# Nanobody variants against a PqqD family protein

The target is a PqqD family protein from Thermodesulfobacteriota.

Target sequence: MLFRKKTPATPSPQDRRHALACIPVRNPEVEDEMQENGELRLSWPVEVRPWFQGVFKRFSLQQNAVITRKLQLDILGMTVWKLVDGEKSVGEIVTAFQELYQLEQREAEIAVTSFFKELGRRGLVAMRSPGE

Starting nanobody, numbered sequentially along the chain: EVQLVESGGGVVQPGGSLRLSCAASGSISNFDLMYWYRQAAGIERELIATIQSYDLDEYVDSVKGRFTISRDNSENTMYLQMNSLRAEDTGLYYCAALIIRNFRLWRYWGQGTLVTVSS

The two are predicted to dock like this:
């Protein structure tokens, strides 16, 4: 009989401590604009490869298309975004978020780290390690 | 809209066991975090156990080794198995859940179920 682990690997305490010590830094090309409904809109340029670029390479100067992506943040996402100053660690942002919204520490940690995962996936923030 | 309903509270002697249930009106597979609080009279609500979507469970020290949180996605129910109960475990027990989606956060609470541990 083969024994198989079906559970995802649990992050070590050291991995968690390192992640919380990282310092998020905003993508400088992101612009933000407060909306009338109290939400924050982020806008940034993204290069995409046009589907027709293979055919057109023979006849024109090749360039990737640039489009503007947008993301709407409600008050919670906006609060996390506004806490990113290039100096606060993720852990410090978690603490500030927790106090502002009277969350349990674990709730705030999961929410903030989930927001940063989504922001990072979209290229809106990068993480700077504290011991580089 | 998600509703959470706790059940399984009651009166038990010290050293006894209870199993609490938290039934959800929707699929719990979508919850990023489910958890139990308890609140004794005159004390702030205390988070005692959490479980994430991939069954990572965590406990405060006062219940570690005695309580077990679990979930059954097919029944849309979370459980708290409480063993070796003590008088200080008396209180109102709430389940809660957190959904994070599209940079938004929803938190849901049950109404609570009373656990009394007394001789």
């Amino acid at each position: 009989m083969l024994f198989r682990k079906k559970t995802p690997a649990t992050p070590s305490p050291q991995d968690r401590r390192h992640a919380l010590a990282c310092i998020p830094v905003r993508n400088p090309e992101v612009e933000d604009e407060m909306q009338e409904n109290g939400e924050l809109r982020l806008s940034w340029p993204v290069e995409v490869r046009p589907w027709f670029q293979g055919v057109f390479k023979r006849f024109s100067l090749q360039q990737n298309a640039v489009i503007t992506r947008k993301l709407q943040l409600d008050i919670l996402g906006m609060t996390v975004w506004k806490l990113v100053d290039g100096e606060k660690s993720v852990g410090e942002i978690v603490t500030a978020f927790q106090e502002l919204y009277q969350l349990e520490q674990r709730e705030a940690e999961i929410a903030v780290t989930s927001f940063f995962k989504e922001l990072g996936r979209r290229g809106l923030v990068a993480m700077r390690s504290p011991g580089e | 809209e998600v509703q959470l309903v706790e059940s399984g509270g009651g009166v038990v002697q010290p050293g006894g066991s209870l199993r609490l249930s938290c039934a959800a009106s929707g699929s719990i597979s979508n919850f990023d975090l489910m958890y139990w609080y308890r609140q004794a009279a005159g004390i702030e609500r205390e988070l005692i156990a959490t479980i994430q979507s991939y069954d990572l469970d965590e406990y405060v020290d006062s219940v570690k080794g005695r309580f077990t949180i679990s979930r059954d996605n097919s029944e849309n129910t979370m459980y708290l198995q409480m063993n070796s109960l003590r008088a200080e475990d008396t209180g109102l027990y709430y389940c809660a859940a957190l959904i994070i989606r599209n940079f938004r956060l929803w938190r849901y609470w049950g109404q609570g179920t009373l656990v009394t541990v007394s001789s």

All structures and binding effects here are computed predictions, not laboratory measurements.

## F103->Y

What happens when the binder's F103, in CDR3, gains a hydroxyl? The swap is expected to reduce affinity relative to the start. F103 nestles among the target's L71, L73, F115, E118 and L119, whereas the tyrosine variant cannot be placed reliably. This mostly nonpolar pocket may be a poor home for a hydroxyl.

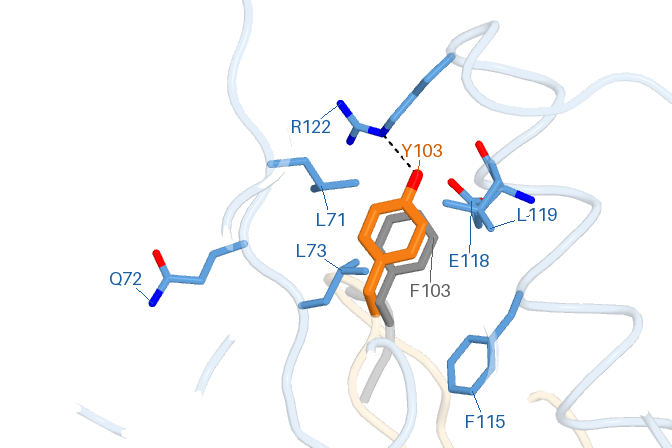
F103->Y is shown with the old side chain gray, the new one orange and target residues, including L71, L73 and F115, blue. Throughout, dashed lines are the polar contacts of just the one model drawn; a bond that most other predictions lack is treated as absent in the text.

## Q52->W

Does tryptophan suit the binder's position 52, in CDR2? By the model, this variant is less likely to bind. Q52 rests against the target's helical I110. A bulky indole might crowd that spot, though the new pose is too uncertain to tell.

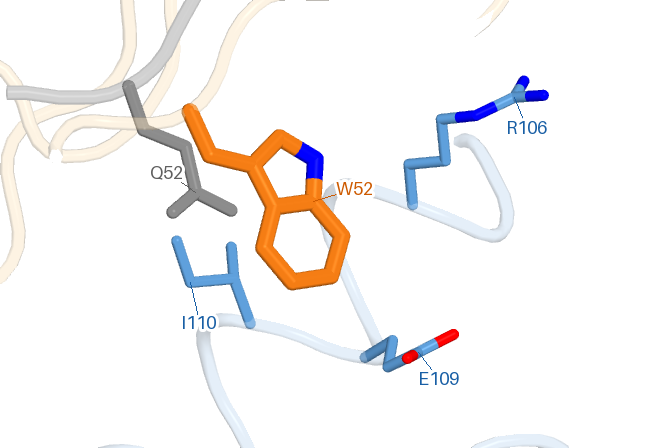
Q52->W appears beside target residues R106, E109 and I110.

## F103->L

Can leucine stand in for the binder's F103? Predicted affinity falls. No dependable pose emerges, but leucine plausibly fills less of the pocket between the target's strand and helix than the ring does.

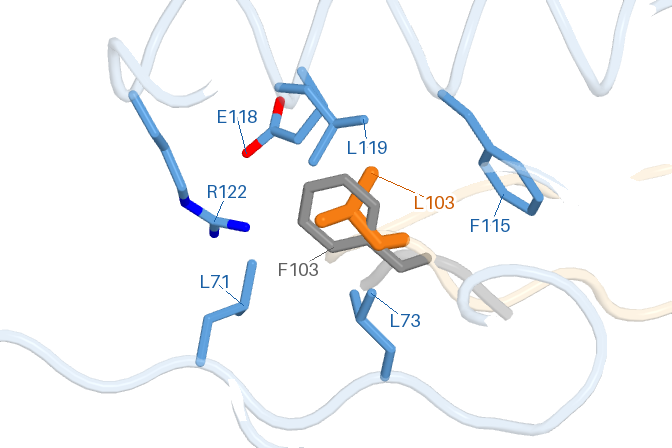
F103->L is drawn with target residues L71, L73, F115 and L119.

## R104->H

How does histidine fare in place of the binder's R104, in CDR3? Expected affinity is about the same, so the start remains the current lead. Arginine forms salt bridges with the target's E39 and D74. Histidine gives these up but lies against D74 and hydrogen-bonds to it, which may compensate.

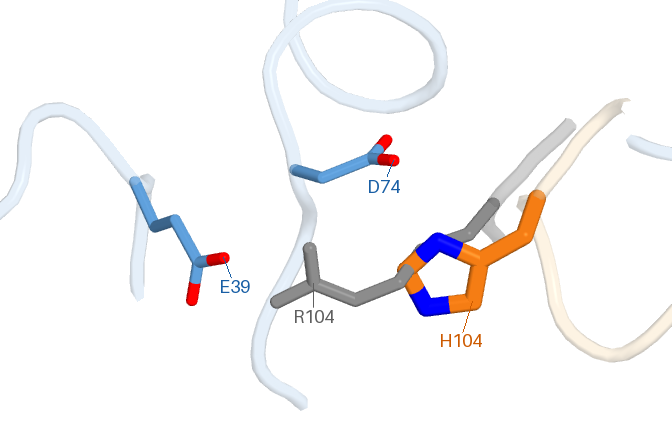
R104->H is shown with target residues E39 and D74.

## F103->I

What about a branched isoleucine at binder position 103? The model finds binding less likely. It offers no trustworthy arrangement to replace the ring's contacts around the target's L73 and F115. Hydrophobicity alone seems insufficient here.

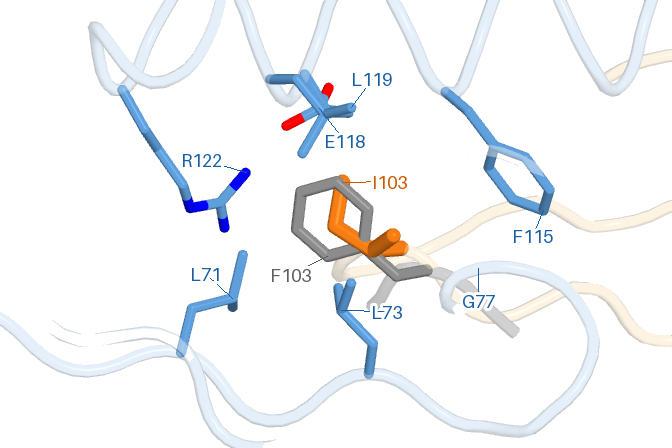
F103->I appears among target residues L71, L73, G77 and F115.

## N102->G

What follows from removing the side chain of the binder's N102? This CDR3 swap is expected to enhance affinity, and the variant becomes the current lead. Asparagine has no persistent partner, while glycine just grazes the target's F115 and E118, and the binder's R104 loses its salt bridge to target E39. These contacts hardly explain the gain; perhaps glycine lets the loop turn more easily.

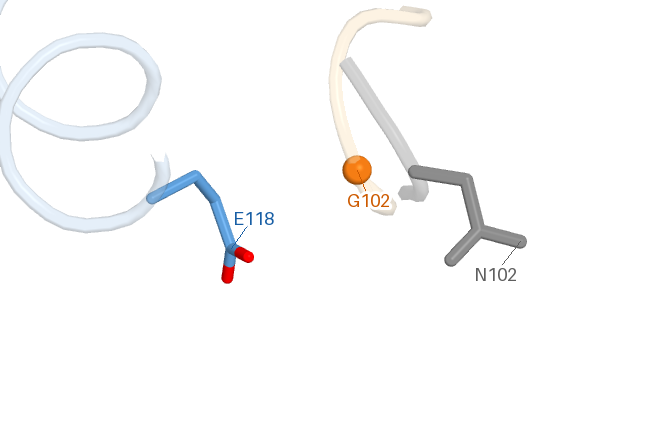
N102->G is drawn near the target's E118.

## L33->F/Q52->N

How does the binder respond to a ring at CDR1 position 33 and a shorter amide at 52? It is far less likely to bind, by the model. In the current lead, L33 meets the target's R106 and I110, and Q52 also touches I110. The variant has no reliable pose, and neither swap can be blamed alone.

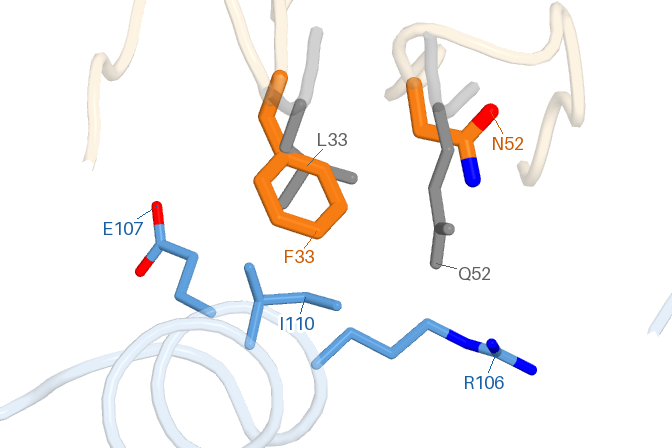
L33->F/Q52->N is shown with target residues R106, E107 and I110.

## L105->Y

What does tyrosine do at the binder's position 105, in CDR3? Here it is expected to reduce affinity sharply. Leucine leans on the target's L76, while the tyrosine variant's placement is unresolved. The larger ring may not fit with the rest of this CDR3 as it stands.

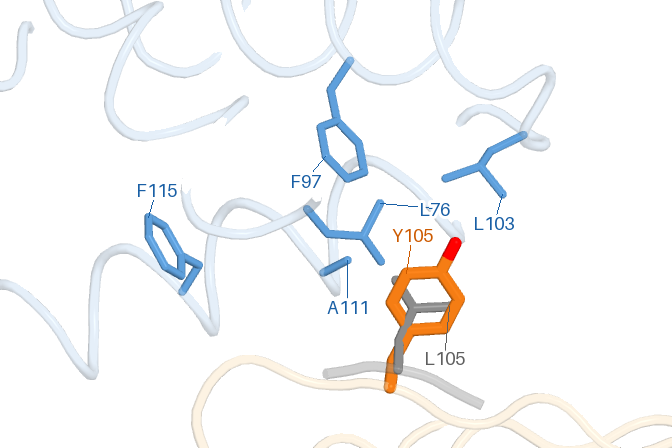
L105->Y appears with target residues L76, F97 and L103.

## I100->V

Does trimming one carbon from the binder's I100 matter? The model makes this CDR3 variant more likely to bind, so V100 joins G102 in the current lead. Valine keeps isoleucine's contacts with the target's A111, S114 and F115 but lets go of I110. Elsewhere, the binder's framework Y37 gains a hydrogen bond to target E104. The smaller side chain may let the nanobody settle more comfortably against the helix.

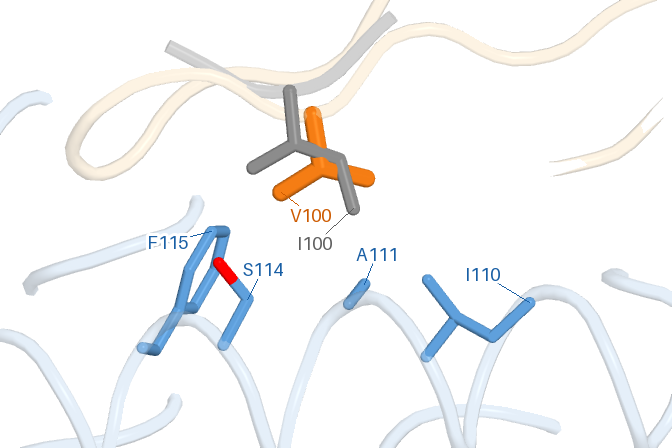
I100->V is drawn against target residues I110, A111, S114 and F115.

## R104->G

What if the binder's R104 becomes glycine? A drop in affinity is predicted. Arginine's salt bridge to the target's D74 disappears, and glycine only brushes target F115. Unlike histidine, it offers D74 no replacement partner, which probably accounts for the cost.

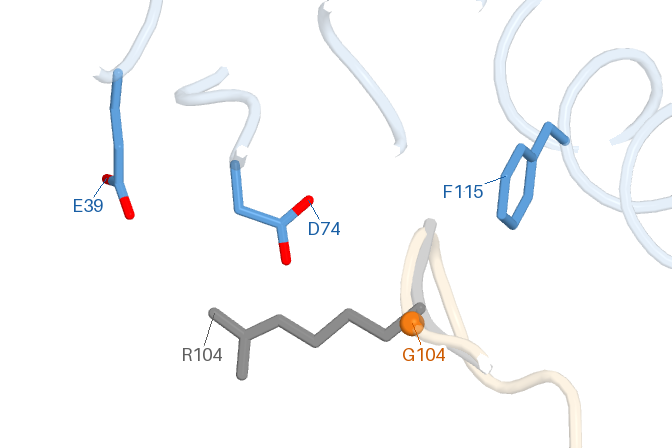
R104->G is shown near target residues E39, D74 and F115.

## L56->I

Is isoleucine different from leucine at the binder's position 56, in CDR2? Modelled affinity is essentially unchanged, and the current lead keeps L56. Neither side chain engages the target consistently, so moving the branch presumably matters little.

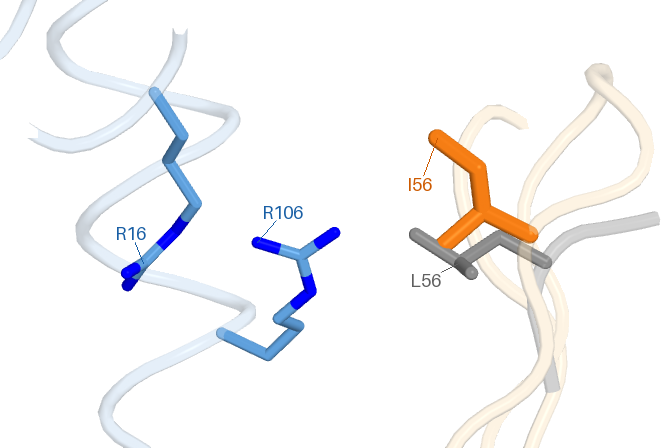
L56->I appears with target residues R16 and R106.

## L33->I

How does the same swap play out at the binder's L33? It is expected to reduce affinity greatly. Leucine spans the target's R106, E107 and I110, but isoleucine reaches only I110, and the binder's L98 loses its own contact with that residue. Branching nearer the backbone seems to disturb the fit along this helix.

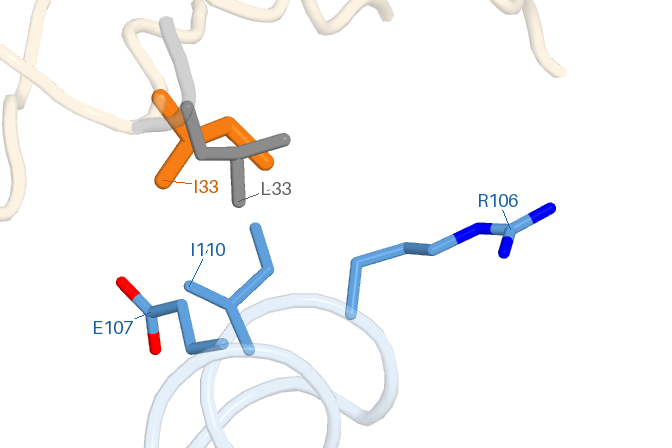
L33->I is drawn beside target residues R106, E107 and I110.

## L33->F/L105->F

What if the binder's L33 and L105 both become phenylalanine? Binding becomes much less likely, by the model. L33 had covered the target's R106, E107 and I110, and L105 its L76 and F97; the variant yields no credible pose. F33 is a suspect, having appeared in another unfavorable pair, but it is never tested alone.

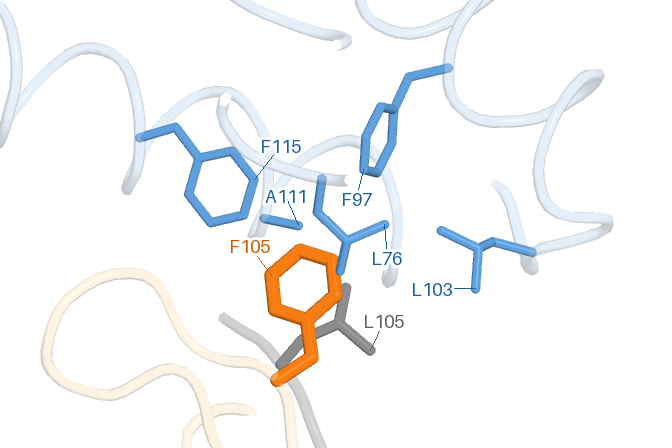
L105->F is shown near target residues L76, F97 and L103, with the variant overlaid on the earlier design's pose.

## L98->F/L105->Y

What comes of placing aromatic rings at binder positions 98 and 105, both in CDR3? The pair is expected to enhance affinity, and both swaps enter the current lead. Y105 retains leucine's contacts with the target's L76 and F97 and adds L103, which the binder's R107 releases. F98 stays against target E107 while trading I110 for A111, and the binder's D32 and V100 pick up I110.

Tyrosine at 105 fared badly earlier, when the binder carried L98 and I100. Its fit therefore appears to depend on its neighbors, though this trial cannot apportion the credit.

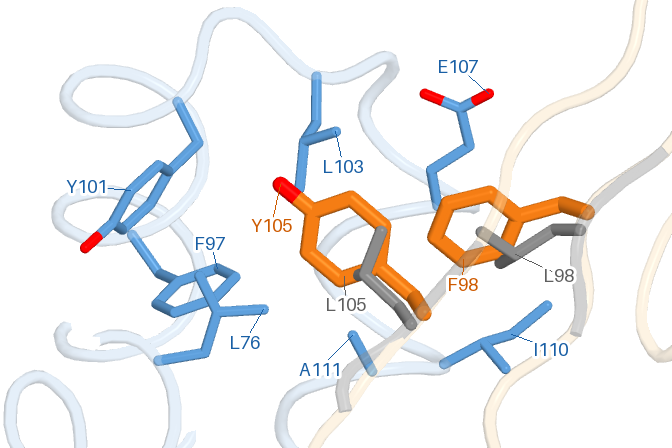
L98->F/L105->Y appears with target residues L76, F97, L103, E107 and A111.

## D32->E/R107->G

How does lengthening the binder's D32, in CDR1, combine with removing its R107 side chain, in CDR3? Predicted affinity falls steeply. D32 had touched the target's I110, and R107 had formed a salt bridge with target E107. Losing that charge pair is a plausible cause, but the swaps come together and the new geometry is uncertain.

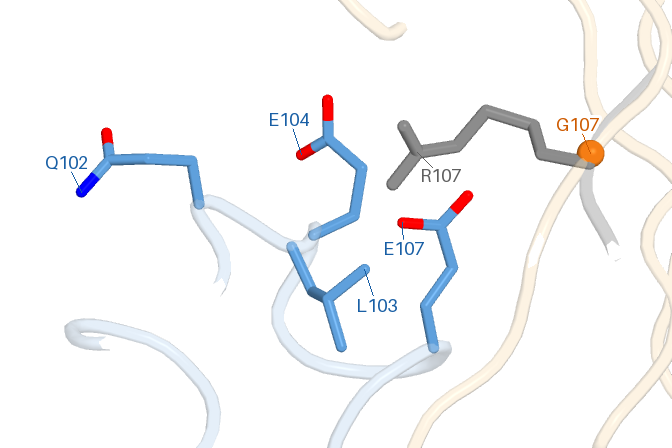
R107->G is drawn near target residues L103, E104 and E107, with the variant superimposed on the earlier design's pose.

## F103->T

Can threonine serve at the binder's position 103? By the model, the variant is far less likely to bind. It keeps the target's G77 and F115 but loses L71, L73, E118 and L119, and the binder's V100 slips off F115. A new backbone hydrogen bond from binder G102 to target S114 apparently cannot make up for the underfilled pocket.

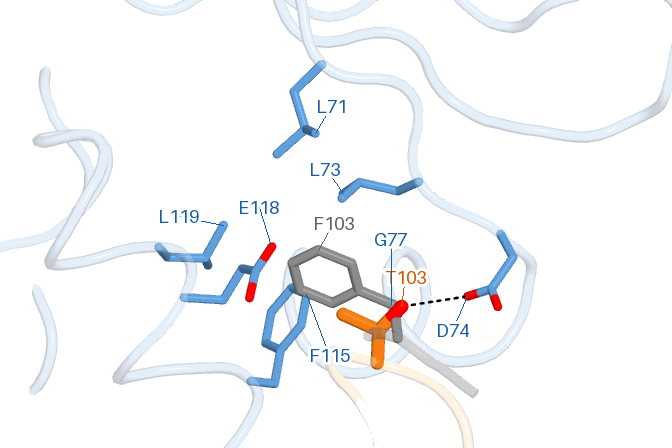
F103->T is shown among target residues L71, L73, G77, F115 and L119.

## Q52->D/R104->G

What results from aspartate at binder position 52 together with glycine at 104? Expected affinity holds roughly level, and the current lead stands. Q52 only skims the target's R106 and I110, whereas D52 forms a salt bridge with R106; the binder's Y54 also gains contact with target T10. R104 by now merely brushes the target's D74, L76 and F115, and glycine keeps faint contact with L76 and F115. Either arginine matters less in this setting or the new contacts offset its loss.

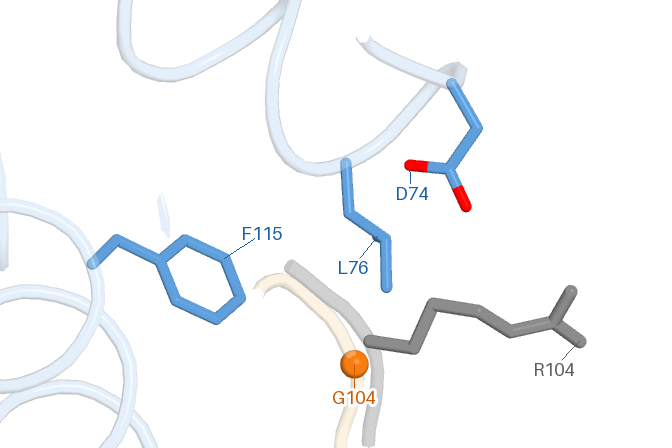
R104->G appears beside target residues D74, L76 and F115.

## L98->F/I100->V/N102->G/L105->Y

The best design overall carries these four swaps. Its interface is confidently predicted, and by the model it is far more likely to bind than the start.

Final sequence: EVQLVESGGGVVQPGGSLRLSCAASGSISNFDLMYWYRQAAGIERELIATIQSYDLDEYVDSVKGRFTISRDNSENTMYLQMNSLRAEDTGLYYCAAFIVRGFRYWRYWGQGTLVTVSS

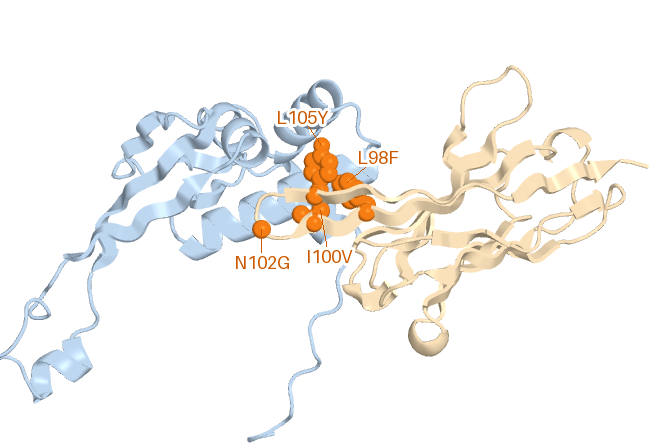
The whole complex shows the target in pale blue and the binder in pale orange, with side chains that differ from the start as orange spheres.

The predictions favor a closely fitted, largely hydrophobic CDR3. Binder position 103 calls for phenylalanine in the pocket lined by the target's L71, L73, F115 and L119, with glycine beside it at 102 and a compact valine at 100 against the helix. In that setting, F98 and Y105 are favored together, the tyrosine reaching the target's L76, F97 and L103.

Around this core, the favored binder keeps D32 and L33 against target I110. It also meets the target's charges with polar partners: binder Y35 and R107 for E107, Y37 for E104 (with framework L47 alongside), and E58 for R106. Binder position 56 tolerates isoleucine, and 104 tolerates a histidine that still engages target D74.

The predictions argue against tyrosine, leucine, isoleucine or threonine at binder position 103, isoleucine at 33, tryptophan at 52, and Y105 alongside L98 and I100. They also disfavor glycine at 104 where arginine still bridges to target D74. F33, E32 and G107 in the binder deserve caution, although the evidence against them comes only from paired swaps.